# Shaping a nanobody interface with the mRNA interferase RelE/StbE

The target was the mRNA interferase RelE/StbE from Bacteroidota.

Target sequence: MEIRINKTFLKELAKIPRGQRKKVETFLFDHLQEYNHLFDIPGLKKLQGYKNYYRLRFGNYRAGIRYENNTIYFERLLHRKDMYKFYP

Starting nanobody, numbered sequentially rather than by an antibody scheme: QVQLQESGGGLVQPGGSLRLSCAASGTSISDLAMGWYRQAPGKERELVASILINGSARYAESVEGRFTISRDNVKNTLYLQMNSLKPEDTAMYYCRDIVYSSWGQGTQVTVSS

Predicted structure:
Amino acid sequence: MEIRINKTFLKELAKIPRGQRKKVETFLFDHLQEYNHLFDIPGLKKLQGYKNYYRLRFGNYRAGIRYENNTIYFERLLHRKDMYKFYP
Amino acid sequence: QVQLQESGGGLVQPGGSLRLSCAASGTSISDLAMGWYRQAPGKERELVASILINGSARYAESVEGRFTISRDNVKNTLYLQMNSLKPEDTAMYYCRDIVYSSWGQGTQVTVSS
Repeated sequence: MEIRINKTFLKELAKIPRGQRKKVETFLFDHLQEYNHLFDIPGLKKLQGYKNYYRLRFGNYRAGIRYENNTIYFERLLHRKDMYKFYP
Repeated sequence: QVQLQESGGGLVQPGGSLRLSCAASGTSISDLAMGWYRQAPGKERELVASILINGSARYAESVEGRFTISRDNVKNTLYLQMNSLKPEDTAMYYCRDIVYSSWGQGTQVTVSS
């Protein structure tokens, strides 16, 4: 499984509170490479109404994910109140 | 398509210092989130230090206060300054970019009395 992280996601990561940022960083740097398939990732859920779009929960924040061609794209990192309004 | 090349490893006495370099090509490191990892013989690879696009750095507990991660955007190079080195710091050190999941080939650090 290939991994791509968008610049937008990284900019948003830098702006969230330190406690939630640490959780996301630990996942990205330490754990993400351990998974060989999309659905091996714990807590991954499909976004209703969309074919290739998923999310991961990090406290009050959500990672917006697109999956295509064996590649996982981390696209957005938004507060849960904004996630379903602005993502996809 | 990021290519990474580590250098600066070597043999050093306990208490000594080394600076590792990771030259990046294919994109600007100012657009990357990067880390240094190490792997000692018979152990799993572990994250040592990371730096985000905004310059925010994070360290493993075992190296905090002794190691410093930094970037030079002009030279397109990531650094790891390692001070107060201990025998347990002996490992192969790898730089990594998480945006494209790119790894360098590693540089050996050996701390021996």

Every structure and binding effect described here was computed, not measured.

## The surface around target L10 and F29

In step 1, the nanobody received I53Y+I98V, and computed binding went down sharply. I53, in CDR2, had rested against target L10, while I98, in CDR3, lay against target I5, L28 and F29. The variant could not be placed reliably on the target. A bulky ring at one hydrophobic contact or a shorter side chain at the other may have spoiled the fit. The starting design remained the parent.

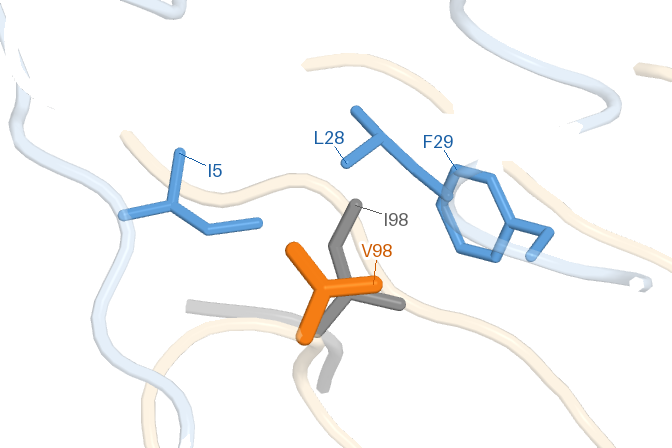
I98V beside target I5, L28 and F29, with the old side chain in gray, the new one in orange and target residues in blue. The close-ups each come from a single predicted structure, whose polar contacts are dashed; the text counts only contacts that most of the models share.

Step 2 introduced A33L+I98V, and predicted binding was greatly improved. In CDR1, A33 had touched only target L10, whereas leucine also reached F29. V98 gave up target I5 but kept L28 and F29. Nanobody I53 gained contacts with target L13, A14 and R21, although D31 lost its salt bridge to target K7. The larger residue at 33 and smaller one at 98 plausibly let the loops settle more snugly on this hydrophobic surface. Since valine was acceptable here, tyrosine became the likelier cause of the loss in step 1. This variant became the parent.

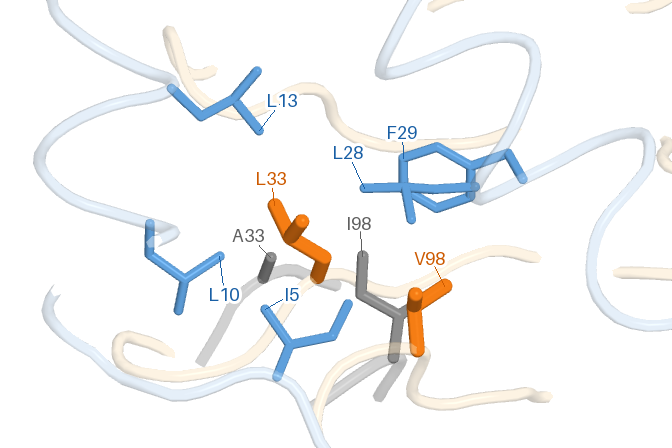
A33L and I98V with target I5, L10, L13, L28 and F29.

## The loops along the target helices

With M34V+L52I, in step 3, the modelled interface deteriorated badly. CDR1 residue 34 only grazed target F29 before and after. In CDR2, L52 had lain against target E25 and F29; isoleucine exchanged F29 for R21, and neighbouring I53 lost target L13, A14 and R21. Both new side chains branch close to the backbone, which may have shifted the loops.

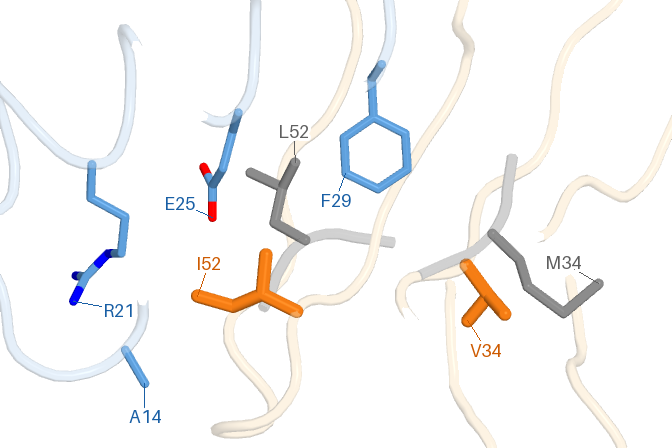
L52I and M34V with target A14, R21, E25 and F29.

Step 4, L52N+R96I, strongly reduced predicted binding. R96, at the base of CDR3, had hydrogen-bonded to target Q33 and the backbone of target L28. Isoleucine touched target F29, but its side chain cannot donate hydrogen bonds. Meanwhile, polar N52 merely brushed target R21 and E25, and I53 lost part of its packing. Either substitution could have accounted for the decline.

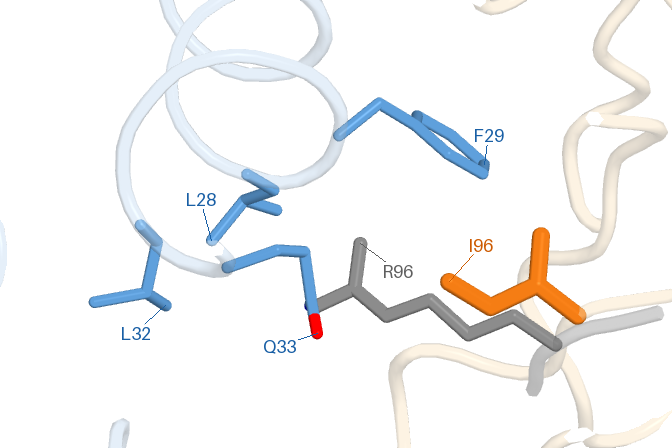
R96I with target L28, F29, L32 and Q33.

I53L+S101N followed in step 5, and computed binding fell steeply. I53 had nestled among target L13, A14, R21 and E25, with a backbone hydrogen bond to E25; leucine touched only L10. In CDR3, residue 101 traded contact with target I3 for a hydrogen bond to Q33. Leucine and isoleucine are isomers, so the lost packing suggested that shape mattered at 53, though S101N may also have moved the nanobody.

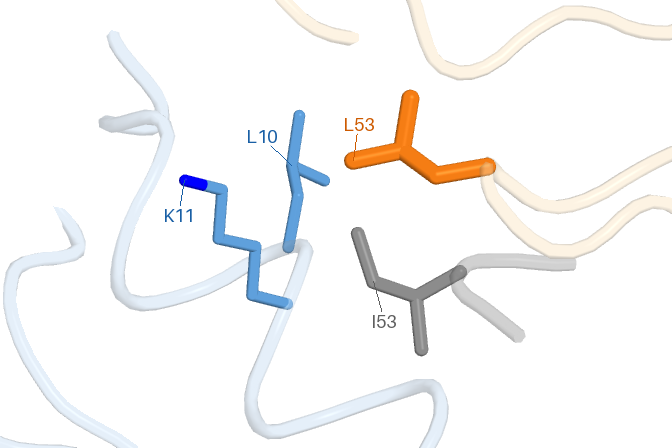
I53L near target L10 and K11, with the old binder laid onto the new pose.

Step 6 combined L33M+R96T, and the modelled interface deteriorated severely. No dependable binding arrangement emerged. In the parent, L33 spanned target L10 and F29, and R96 bonded to target Q33 and the L28 backbone. Flexible methionine may have filled the hydrophobic space less well, and threonine was probably too short to reach arginine's partners.

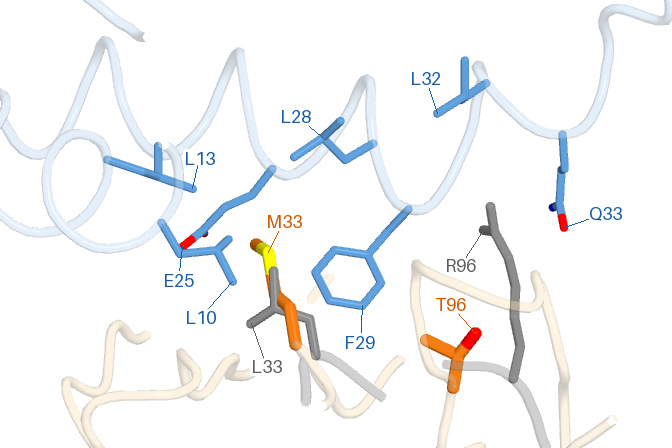
L33M and R96T among target residues including L10, L28, F29 and Q33.

After L52K+V98L, in step 7, predicted binding was much reduced. L52 had contacted target E25 and F29, and V98 target L28 and F29, but the variant's position was too uncertain to assign contacts. Although lysine could in principle pair with target E25, it brought charge to the edge of a hydrophobic patch, and the larger leucine may have crowded the same patch.

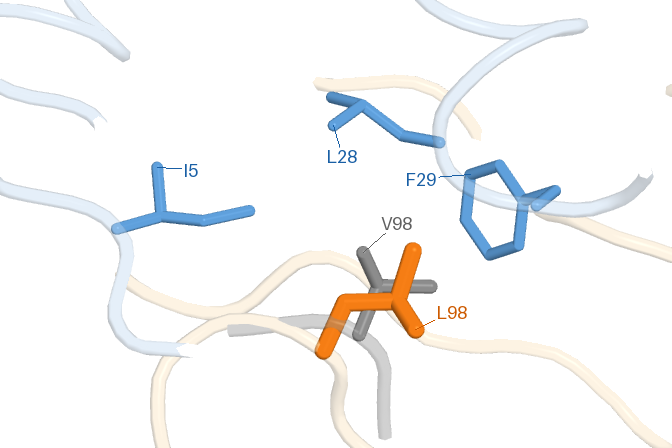
V98L with target I5, L28 and F29.

In step 8, R58N+R96Y sent computed binding far down. CDR2 residue R58 had formed a salt bridge with target D30, which asparagine replaced with a hydrogen bond to target E25. Y96 scarcely reached target Q33 and made none of arginine's hydrogen bonds. The two arginines, long and positively charged, apparently suited this acidic stretch of helix better than their neutral replacements.

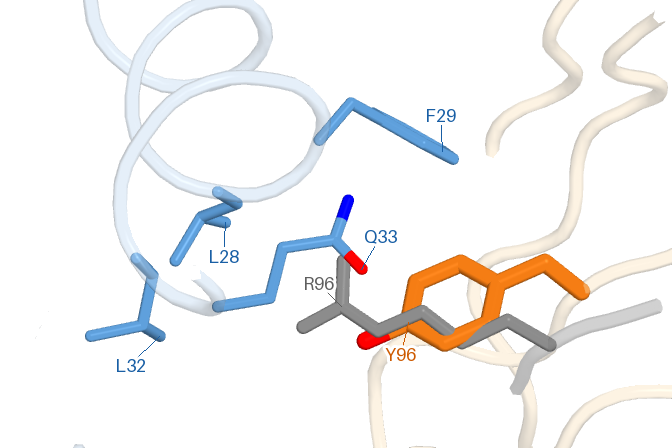
R96Y with target L28, F29, L32 and Q33.

## The target strand and the rim of the interface

Step 9 brought V99Y+Y100W into CDR3, and the modelled interface deteriorated markedly. V99 had made a backbone-to-backbone hydrogen bond with I5 in the target strand while its side chain touched target L10. Y100 had a backbone hydrogen bond with target R4. The variant found no well-defined placement, perhaps because the enlarged side chains kept the backbones from lining up.

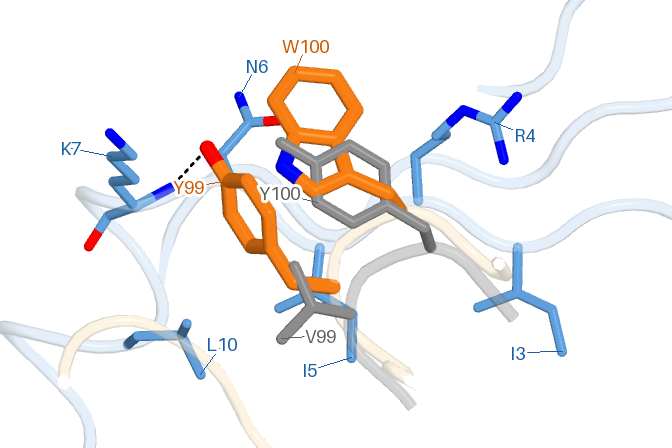
V99Y and Y100W with target I3 through K7 and L10.

Step 10 made S28A+N54D, and computed binding went up. CDR1 residue 28 had no persistent target contact in either form. N54, in CDR2, also had none in the parent, but aspartate formed a salt bridge with target R21. Elsewhere, nanobody Y100 came to rest against target R4. The new charge pair, obtained with almost no change in side-chain size, was the likeliest explanation, although N54D was not tested alone. Both substitutions were carried forward in the new parent.

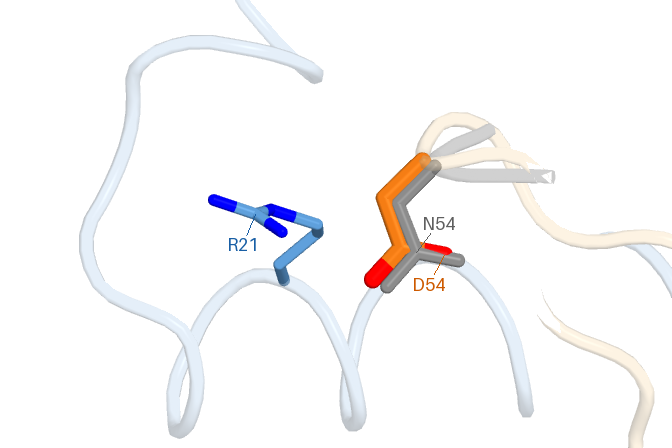
N54D with target R21.

With A57T+V99T, in step 11, predicted binding was heavily reduced. CDR2 residue 57 made no lasting target contact before or after. T99 preserved the backbone bond and packing with target I5 but lost L10, and nanobody R96 lost its bond to the target L28 backbone. Threonine resembles valine with a hydroxyl in place of a methyl group, so polarity may have been unwelcome at this hydrophobic site. An indirect effect of A57T remained possible.

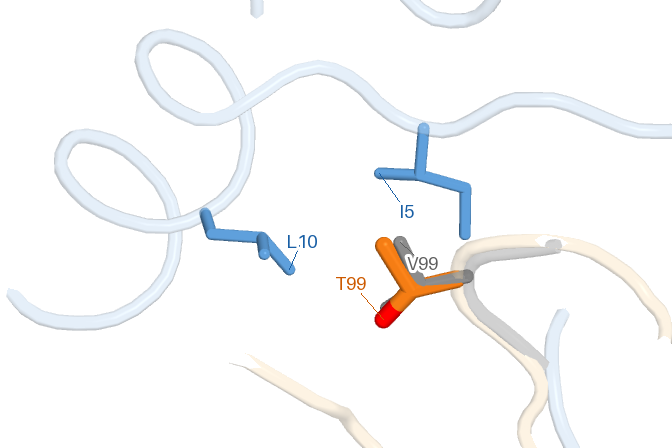
V99T with target I5 and L10.

Step 12, L33F+Y100N, produced a large drop in computed binding. L33 had fitted against target L10 and F29, and Y100 had lain along target R4; the variant gave no trustworthy complex. Phenylalanine may have overfilled the space available to leucine, while asparagine offered much less surface to the arginine side chain.

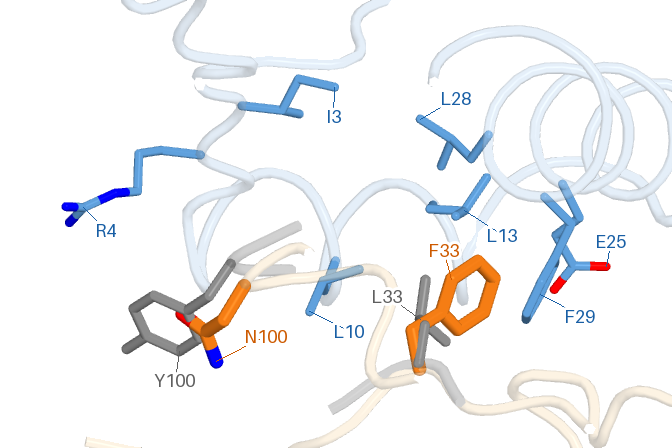
L33F and Y100N among target residues including R4, L10 and F29.

In step 13, M34L+S101F made the modelled interface deteriorate greatly. M34 had only skimmed target F29, and the small S101 had sat against target I3. Again the nanobody could not be positioned with confidence. A phenyl ring may have lacked room beside the strand, or changing residue 34, which usually points into the nanobody core, may have disturbed CDR1.

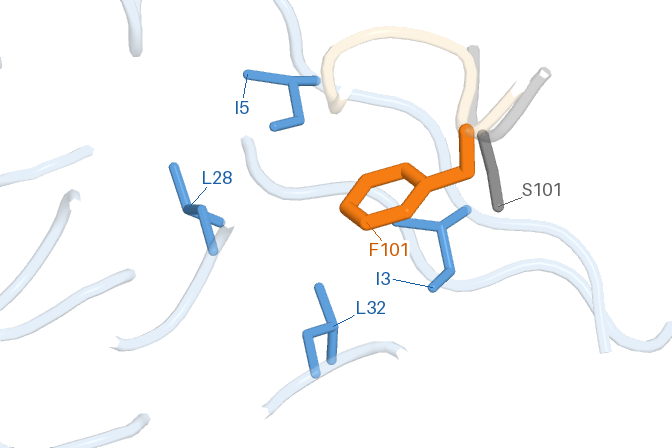
S101F with target I3, I5, L28 and L32.

## CDR2 and CDR3 across the helical face

I53F+S101V, in step 14, lowered computed binding drastically. In the parent, I53 was surrounded by target L10, L13, A14, R21 and E25, while S101 touched target I3. The variant had no reliable bound structure from which to read new contacts. The recess around residue 53 may have been too tight for an aromatic ring, though the added bulk at 101 could also have contributed.

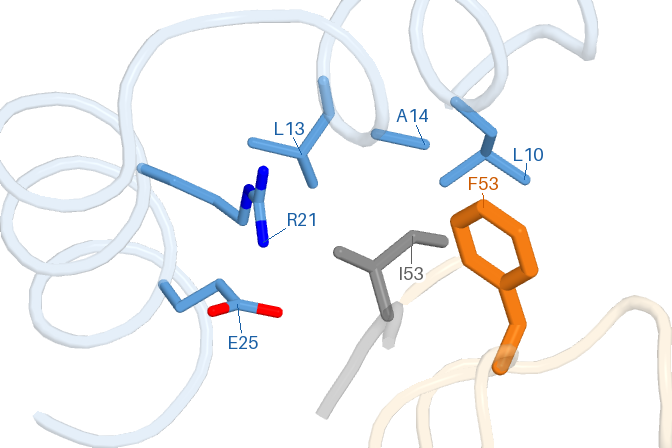
I53F with target L10, L13, A14, R21 and E25, the variant laid onto the earlier design's pose.

Step 15 paired S50T+R96L, and predicted binding was reduced, though less severely than in the preceding step. CDR2 residue 50 touched target F29 as either serine or threonine. L96 still lay against target Q33 but lacked arginine's hydrogen bonds to that residue and to the backbone of target L28 and F29. Because packing survived, the missing hydrogen bonds offered the simplest explanation.

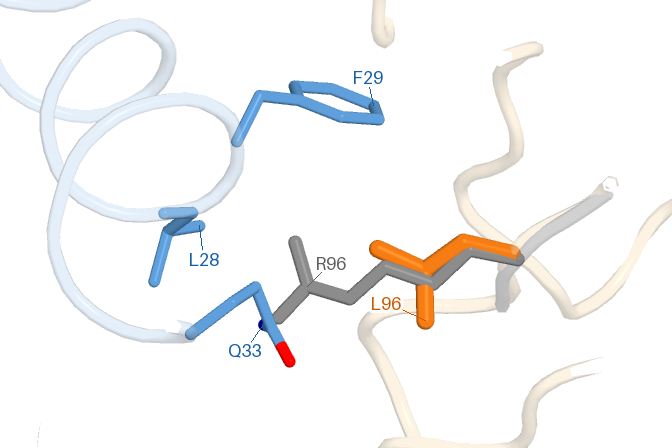
R96L with target L28, F29 and Q33.

Under I53S+V99M, in step 16, the modelled interface deteriorated sharply. S53 kept the backbone bond to target E25 and added another hydrogen bond to it, but its packing shrank to target L13 alone. M99 retained valine's contacts and also reached target N6, while nanobody D31 regained its salt bridge with target K7. These gains apparently did not repay the loss of buried hydrophobic surface at 53 and of the bond from R96 to the target L28 backbone.

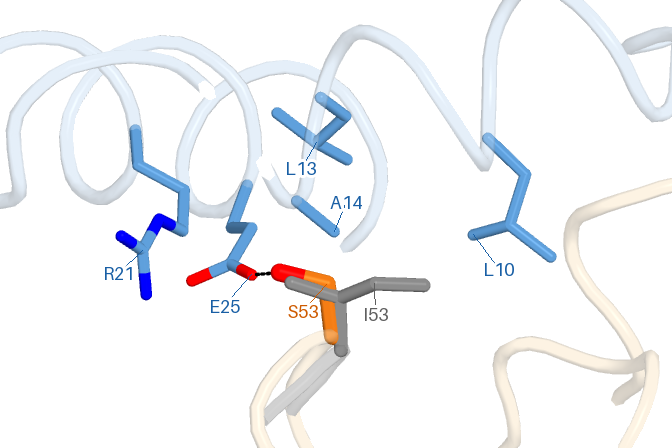
I53S with target L10, L13, A14, R21 and E25.

Step 17 introduced I53K+R96M, and computed binding went down a long way. K53 held none of isoleucine's contacts, consistent with the cost of burying a charge in a largely hydrophobic recess beside target R21. M96 touched target Q33 without arginine's hydrogen bonds, and nanobody R58 lost its salt bridge to target D30.

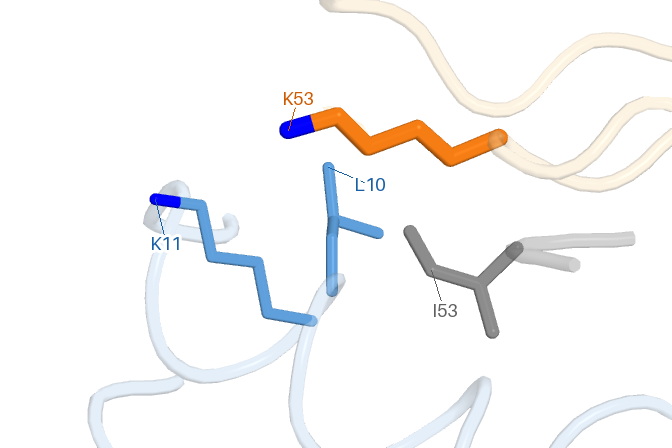
I53K near target L10 and K11, with the old binder laid onto the new pose.

## The interface as a whole

The best design was the parent established in step 10. It carried S28A+A33L+N54D+I98V, and its predicted binding was greatly improved over the start, with a confidently modelled interface.

Final sequence: QVQLQESGGGLVQPGGSLRLSCAASGTAISDLLMGWYRQAPGKERELVASILIDGSARYAESVEGRFTISRDNVKNTLYLQMNSLKPEDTAMYYCRDVVYSSWGQGTQVTVSS

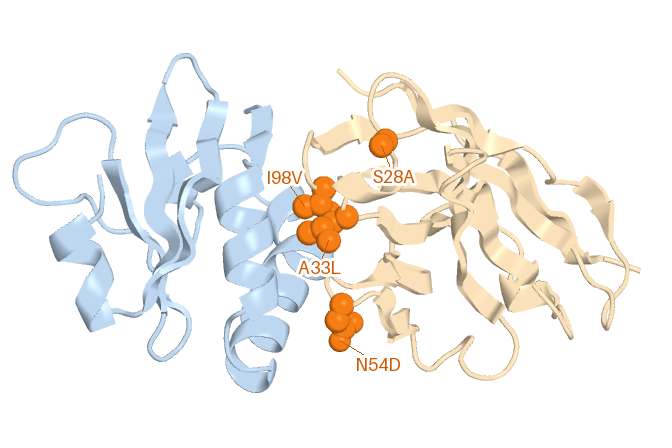
The final complex, with the target in pale blue, the binder in pale orange and side chains that differ from the start as orange spheres.

Because substitutions always came in pairs, preferences at individual positions remained inferences. Above all, the predictions favored closely fitted aliphatic side chains on the target's helices: nanobody L33 across target L10 and F29, L52 against E25 and F29, V98 against L28 and F29, and I53 in the recess lined by L10, L13, A14, R21 and E25. Nanobody Y37, L47 and S50 completed the surroundings of target F29.

Around this core, the predictions favored matched polar partners: D54 for target R21, R58 for target D30, and R96 donating hydrogen bonds to target Q33 and the L28 and F29 backbone. Along the strand, they favored V99 pairing its backbone with target I5, Y100 lying on target R4, and a small S101 beside target I3. The salt bridge from D31 to target K7 appeared dispensable.

The changes to avoid, on these predictions, were aromatic rings at nanobody positions 33, 53 and 99, polar or charged side chains at 52, 53 and 99, added bulk at 101, and loss of the arginine at 96. Even conservative exchanges such as L33M, L52I, I53L and those at M34 occurred only in variants with much weaker predicted binding, suggesting that this surface required a particular shape as well as hydrophobicity.